Q: A lone phenylalanine stands among the mostly polar strand residues at this site on CsgH, a curli-like amyloid fiber formation chaperone from Hymenobacter.

The target is: MLQGGQAPSAPAACQAYLETRLEGNILTLRGQGQNNTAQPLHLRYELITSRQGQAGTSRNAQSGSVTLVPNHKTTLSQTSFNVSPADHYQVHLRLLDSNNHVLAHDSLLQ

The starting minibinder is: VSLVIVLKVPKGKSDKPITLTIDLRKDSEEIRKQIEEALKKSRHVTLTLRSPDGKGPKAYTMTFIIPPDQPDPRFEFTLEPPQ

Computed backbone of the complex, before any changes:
Amino acid sequence: MLQGGQAPSAPAACQAYLETRLEGNILTLRGQGQNNTAQPLHLRYELITSRQGQAGTSRNAQSGSVTLVPNHKTTLSQTSFNVSPADHYQVHLRLLDSNNHVLAHDSLLQ
Amino acid sequence: VSLVIVLKVPKGKSDKPITLTIDLRKDSEEIRKQIEEALKKSRHVTLTLRSPDGKGPKAYTMTFIIPPDQPDPRFEFTLEPPQ
């Protein structure tokens, strides 16, 4: 009897990473995209940050196009802002294809 | 204040930091132009939002560092001061 084997599913083609670092009262965010394939990926990214606190409310969104190098983690954007213990903030990083389908997402909620 | 800033290919931009102090009491179109001009010149821009009464210490800072290989970044801002 011949074995009808199927290859295991490949890992996701790309991944989104939010790298965060808090030093004193400055929160730094690096949005990164990892290309897990052997071919360049031509994608869009969105980095959306919102913050609510006693000093007010702010939302900012940064987006753009990027080509992810094969088998490489690419920095897409970097932002920082001051925070206080009473602030609430949400950060979402999305990678999208040319049809605006979300391929990968990472988030931070505080 | 809601602002949309779309940058085309960032040719000639430097990584020399630019810091802006933004007064949210000013006309929103003046604020937009001020931020847009800085983002056109530098990949490293810090915005400092001034108190609504214009007298107190700075309330918020935020810094954007755009990688040099990032074409055509788009920025949207919604900034609401406390009342």

How are replacements in the binder judged?

A: Every effect rests on a structure prediction model's rating of the interface, so structures and outcomes alike are computed, not measured. Each round modifies the incumbent, the best design so far.

Q: What does T61I+M62I+I66F do? Binder Thr61 pairs backbones with target Asn82, while the methionine grazes target Phe81 and the isoleucine target Gln62.

A: It comes out ahead in the prediction and becomes the incumbent. The pairing persists, binder Ile62 rests against target Phe81, and binder Phe66 against target Gln62. Closer packing probably helps, though no replacement is isolated.

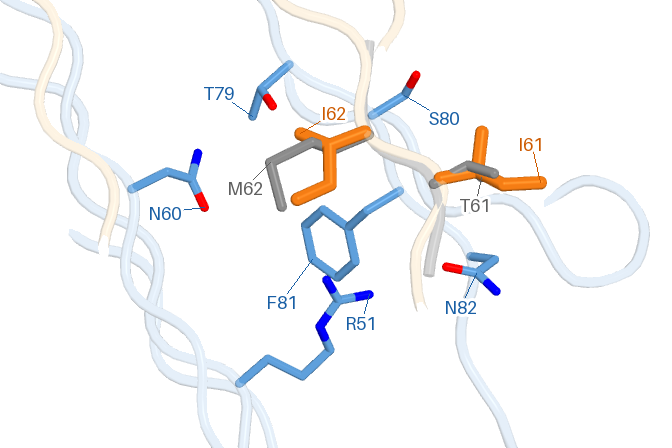
T61I and M62I, old side chains gray and new orange, with target residues including Phe81 and Asn82 in blue. Each close-up shows one of several predicted models, with close polar atoms joined by dashes; only those that persist from model to model count as bonds in the text.

Q: And R74L+E76K+F77L? The old residues meet target Ser63, Ala61 and Asn60 respectively, and the glutamate forms a salt bridge with target Arg59.

A: This is predicted to weaken binding and is dropped. Backbone bonds and packing survive, but the bridge goes, and lysine may repel the arginine.

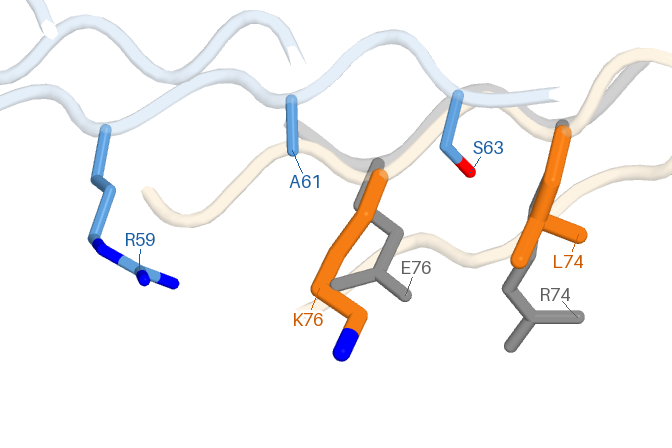
E76K and R74L with target Arg59, Ala61 and Ser63.

Q: What about T63H+F77E+T78Y? Binder Thr63 pairs with target Ser80, the phenylalanine touches target Asn60, and binder Thr78 pairs with target Arg59.

A: It is far inferior by the score. Binder His63 pairs with target Thr79 instead, and the glutamate hydrogen-bonds to target Asn60. Disturbed strand pairing and lost packing could both contribute.

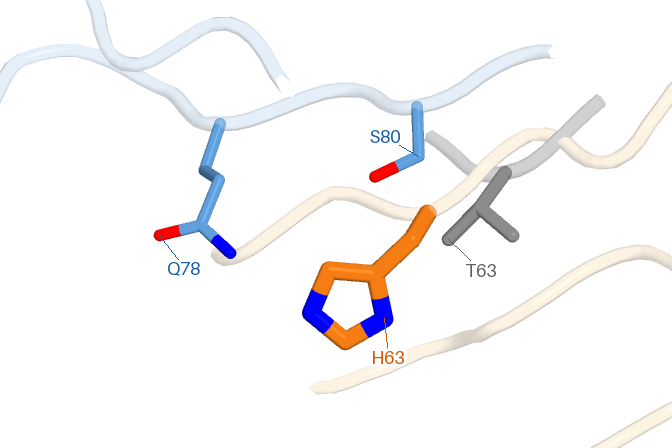
T63H with target Gln78 and Ser80.

Q: How does I62V+I65Y+R74A fare? These positions contact target Phe81, Gln78 and Ser63, in that order.

A: The prediction is about level, so the incumbent stays. Valine largely loses target Phe81, but tyrosine and alanine retain their backbone bonds, which may explain the tolerance.

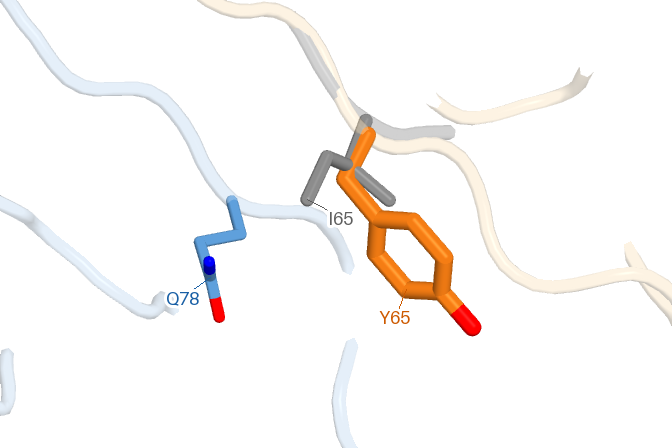
I65Y with target Gln78.

Q: And Y60I+P67T+P82V? The tyrosine contacts target Arg51, Ala55 and Gly56. Binder Pro67 lies against target Leu76 and Ser77, and binder Pro82 against target Ala55 and Gly56.

A: The variant falls far behind in the prediction. Valine keeps its contacts, but isoleucine only skims the target and threonine has no lasting partner. Lost packing is plausibly involved.

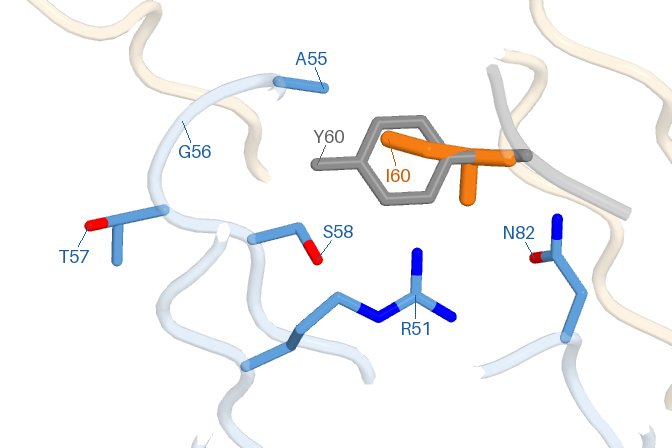
Y60I with target Arg51, Ala55 and Gly56.

Q: What of Y60I+I65V+P81V? Besides that same tyrosine, it replaces an isoleucine paired with target Gln78 and a proline grazing target Ala55 and Gly56.

A: Superior by the score, it becomes the incumbent. Binder Ile60 touches target Ala55, the valines keep similar contacts, and binder Ile61 gains packing against target Asn82. The tyrosine is dispensable here, which casts suspicion on the previous round's proline replacements.

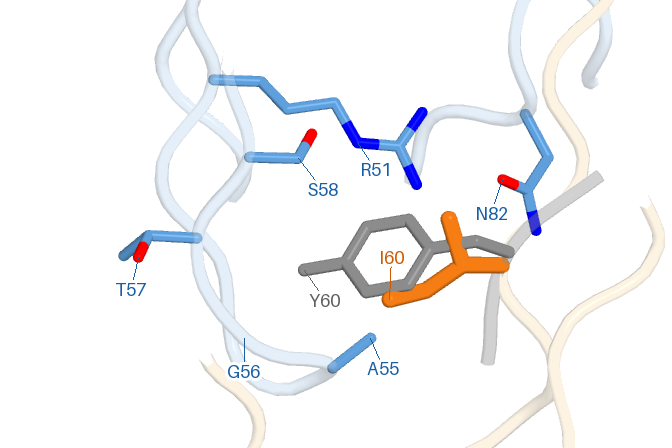
Y60I with target Arg51, Ala55 and Asn82.

Q: How about K58Y+D72T+E76D? The lysine has no stable partner, the aspartate brushes target Ser63 through Ser65, and the glutamate bridges to target Arg59.

A: Binding is predicted to weaken greatly. Tyrosine reaches target Gln54 and Ala55, but the shorter binder Asp76 loses the bridge, and hydrogen bonds to target Ser80 and Ser63 disappear elsewhere. Which loss matters is unclear.

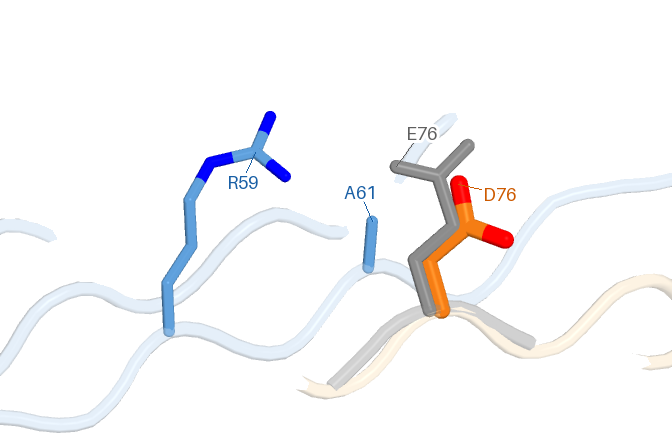
E76D with target Arg59 and Ala61.

Q: And I61H+D72I+P82L? The isoleucine pairs and packs with target Asn82, while the other two make only glancing contact.

A: That comes out far behind in the prediction. Histidine keeps target Asn82 and leucine pairs with target Thr57, but binder Pro67 leaves target Leu76 and hydrogen bonds vanish elsewhere. The cost may be indirect.

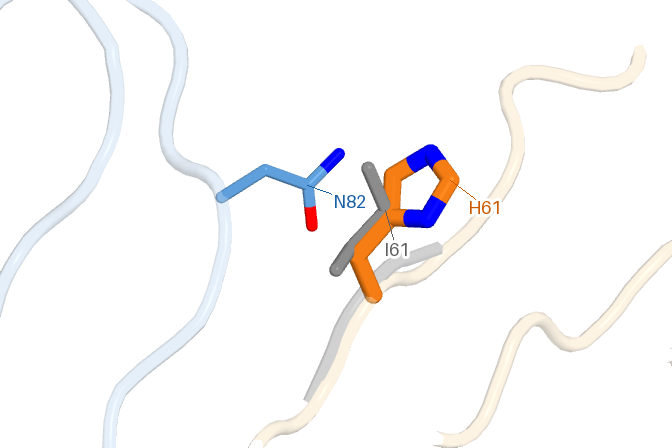
I61H with target Asn82.

Q: What follows from S2K+F64P+P71E? The serine lacks steady contact, the phenylalanine touches target Asn60 and Gln62, and the proline pairs and packs with target Ser65.

A: The set is predicted to strengthen binding and is carried forward. Binder Pro64 touches target Gln62, glutamate keeps the pairing, and binder Val65 and Gln70 gain hydrogen bonds to target Ser77 and Leu76 respectively. Proline's rigidity may favor a suitable backbone shape at 64.

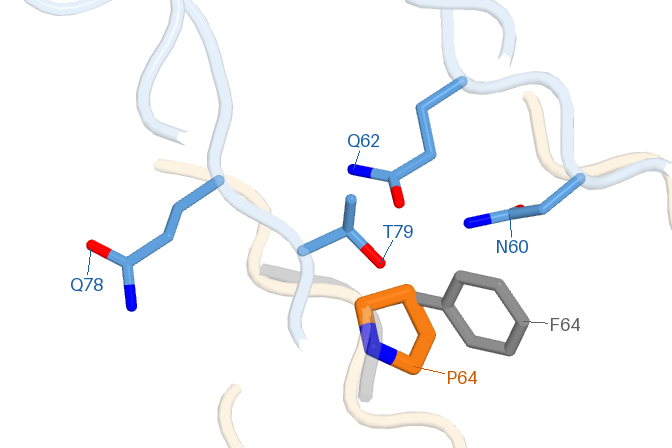
F64P with target Asn60, Gln62, Gln78 and Thr79.

Q: And I62V+E76D+L79I? The isoleucine now just grazes target Phe81, the glutamate bridges to target Arg59, and the leucine touches target Ser58.

A: It roughly ties by the score and is not kept. Binder Ile79 retains target Ser58, and the salt bridge disappears, suggesting that the bridge itself contributes little.

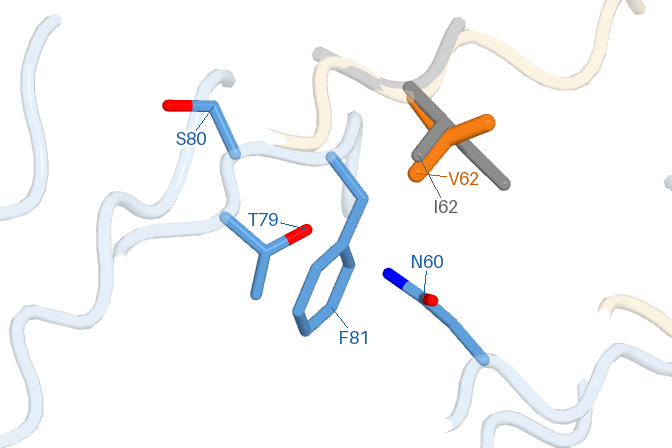
I62V with target Asn60 and Phe81.

Q: What does A59F+I61L+F66Y do? The first two positions bond through their backbones to target Asn82, and the phenylalanine leans on target Gln62.

A: It is inferior by the score. Binder Phe59 and Leu61 turn to target Arg51 and Asn60, while tyrosine adds target Ser77. Target Ser80 pairs with binder Ile62 rather than Thr63, so the strand seems to slip.

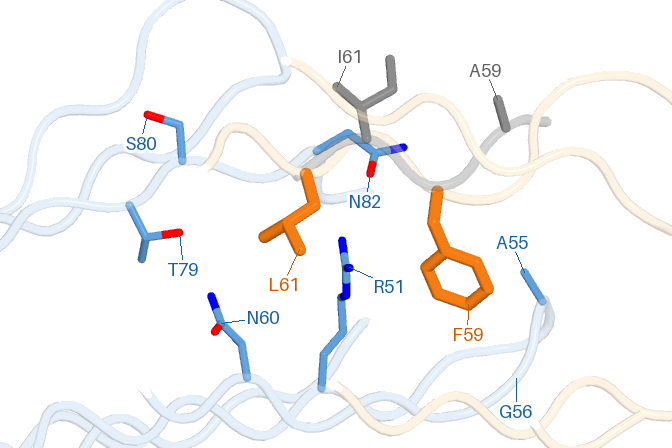
I61L and A59F with target Arg51, Asn60 and Asn82.

Q: How about P67W+F77T? The proline touches target Leu76, and the phenylalanine target Ser58 and Asn60.

A: Predicted binding hardly changes, and the incumbent remains. Tryptophan covers target Thr75, Ser77 and Gln78, and threonine hydrogen-bonds to target Asn60. The new contacts may offset the lost ones.

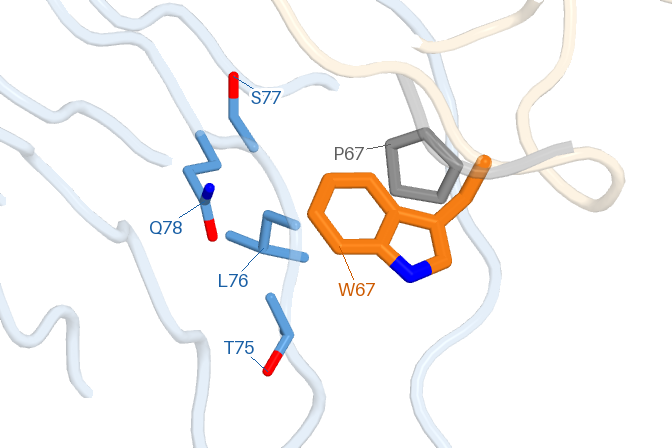
P67W with target Thr75 through Gln78.

Q: And T63H+F66N+E71Y, where the old residues meet target Ser80, Gln62 and Ser65 respectively?

A: The prediction puts it far behind. Tyrosine keeps its partner, asparagine loses contact, and histidine moves to target Gln78, leaving target Ser80 to binder Ile61. Both variants containing T63H alter strand pairing, which implicates histidine without isolating it.

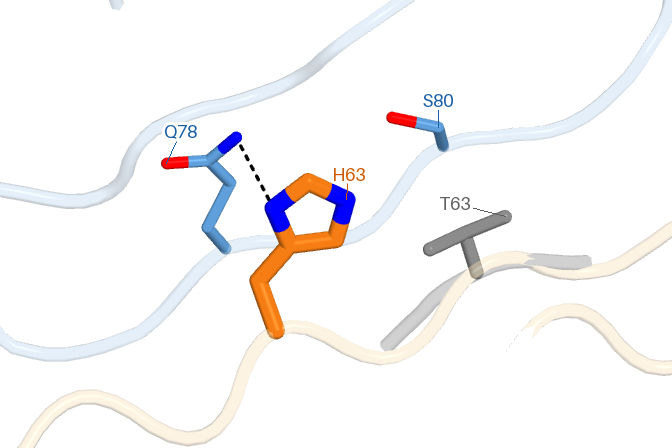
T63H with target Gln78 and Ser80, the old binder overlaid on the new pose.

Q: What about F66D+F75G+P82D? Binder Phe66 rests on target Gln62, and the others only brush the surface.

A: It is predicted to weaken binding sharply, and the binder sits differently. Binder Asp82 pairs with target Thr57, but binder Asp66 has no steady partner. Removing both aromatic rings may cost packing and strand stability.

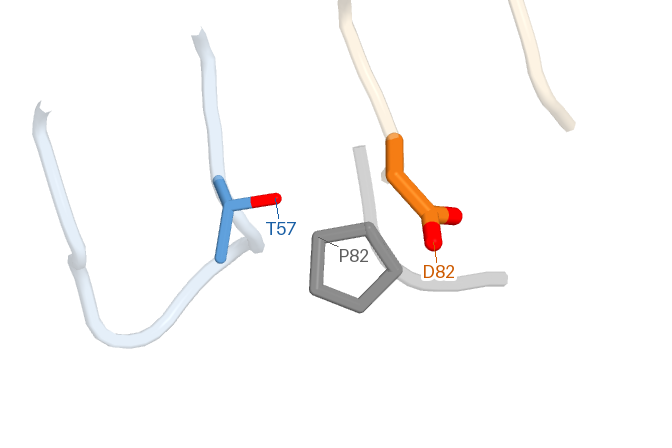
P82D with target Thr57, the old binder overlaid on the new pose.

Q: And P57R+F77Y? The proline has no regular partner, and the phenylalanine lies across target Ser58 and Asn60.

A: This pair comes out ahead in the prediction and is kept. Arginine finds no steady contact, whereas tyrosine extends the packing to target Arg59, whose salt bridge with binder Glu76 disappears. The broader packing is the likelier cause, though untested alone.

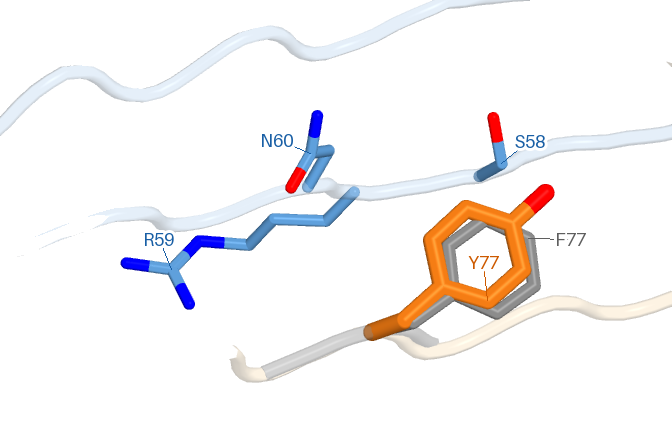
F77Y with target Ser58, Arg59 and Asn60.

Q: How does I61P+F66I+E71A fare? These positions contact target Asn82, Gln62 and Ser65 respectively.

A: It is far inferior by the score, and the binder cannot be placed reliably. Proline lacks an amide hydrogen, so it may break the pairing with target Asn82.

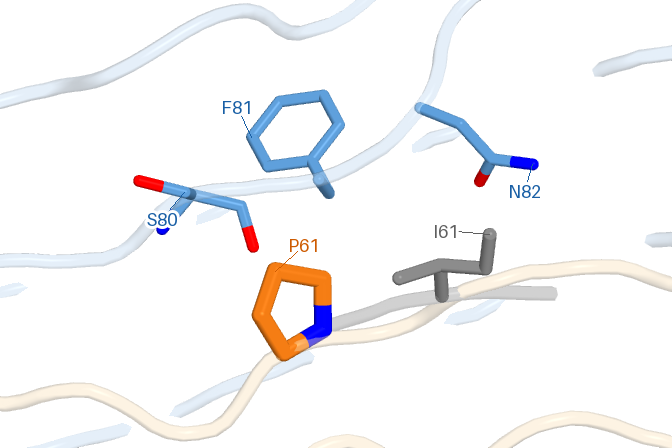
I61P with target Ser80, Phe81 and Asn82, the variant overlaid on the earlier pose.

Q: And I62V+F75I+P82K? The isoleucine touches target Asn60 and Phe81, the phenylalanine skims target Asn60 through Gln62, and the proline meets target Gly56.

A: Much weaker binding is predicted. Lysine gains backbone partners and binder Ile75 touches target Gln62, but valine loses target Phe81 and binder Tyr77 loses target Ser58 and Asn60. Since I62V was tolerated earlier, its companions or the combination seem responsible.

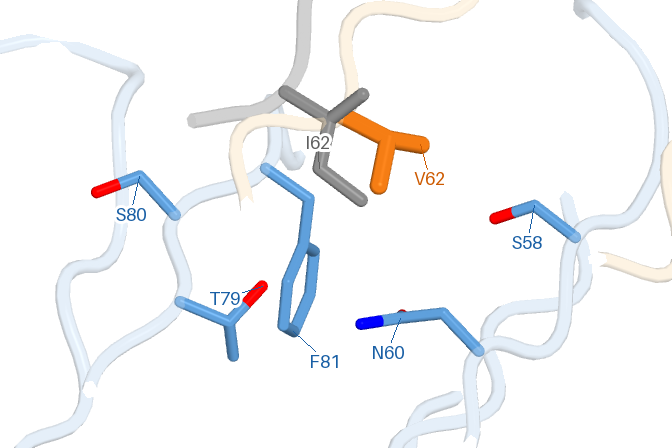
I62V with target Ser58, Asn60 and Phe81.

Q: Which design is best overall?

A: The incumbent left by P57R+F77Y is far superior to the start by the score, with a confidently predicted interface. It carries S2K+P57R+Y60I+T61I+M62I+F64P+I65V+I66F+P71E+F77Y+P81V.

Its sequence is: VKLVIVLKVPKGKSDKPITLTIDLRKDSEEIRKQIEEALKKSRHVTLTLRSPDGKGRKAIIITPVFPPDQEDPRFEYTLEVPQ

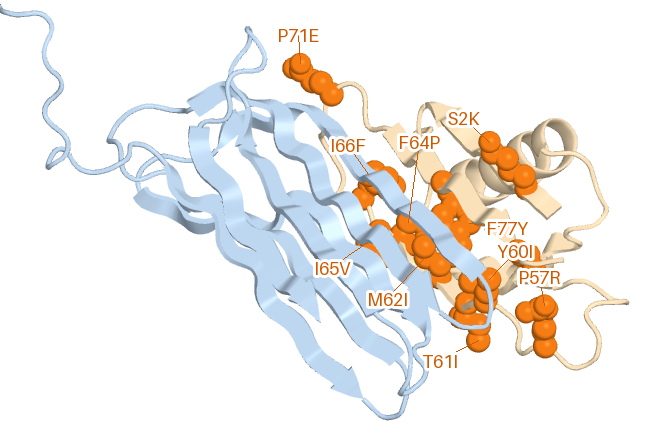
The final complex, with the target pale blue, the binder pale orange and changed side chains as orange spheres.

Q: What does this target want from a binder?

A: The predictions favor backbone pairing along two target strands. Binder Ile61, Thr63 and Val65 pair with target Asn82, Ser80 and Gln78, and their beta-branched side chains suit an extended strand. Binder positions 74, 76, 78 and 80 pair with target Ser63, Ala61, Arg59 and Thr57.

Around that framework, they favor aromatic rings at binder 66 and 77, over target Gln62 and Ser58 through Asn60, along with a branched hydrophobic residue at 62, proline at 64, and a side chain that keeps packing at 67. The salt bridge to target Arg59 looks optional. Because replacements come in groups, the warnings are inferences: avoid histidine at binder 63, leucine, histidine or proline at 61, and small polar residues at 66 or 67.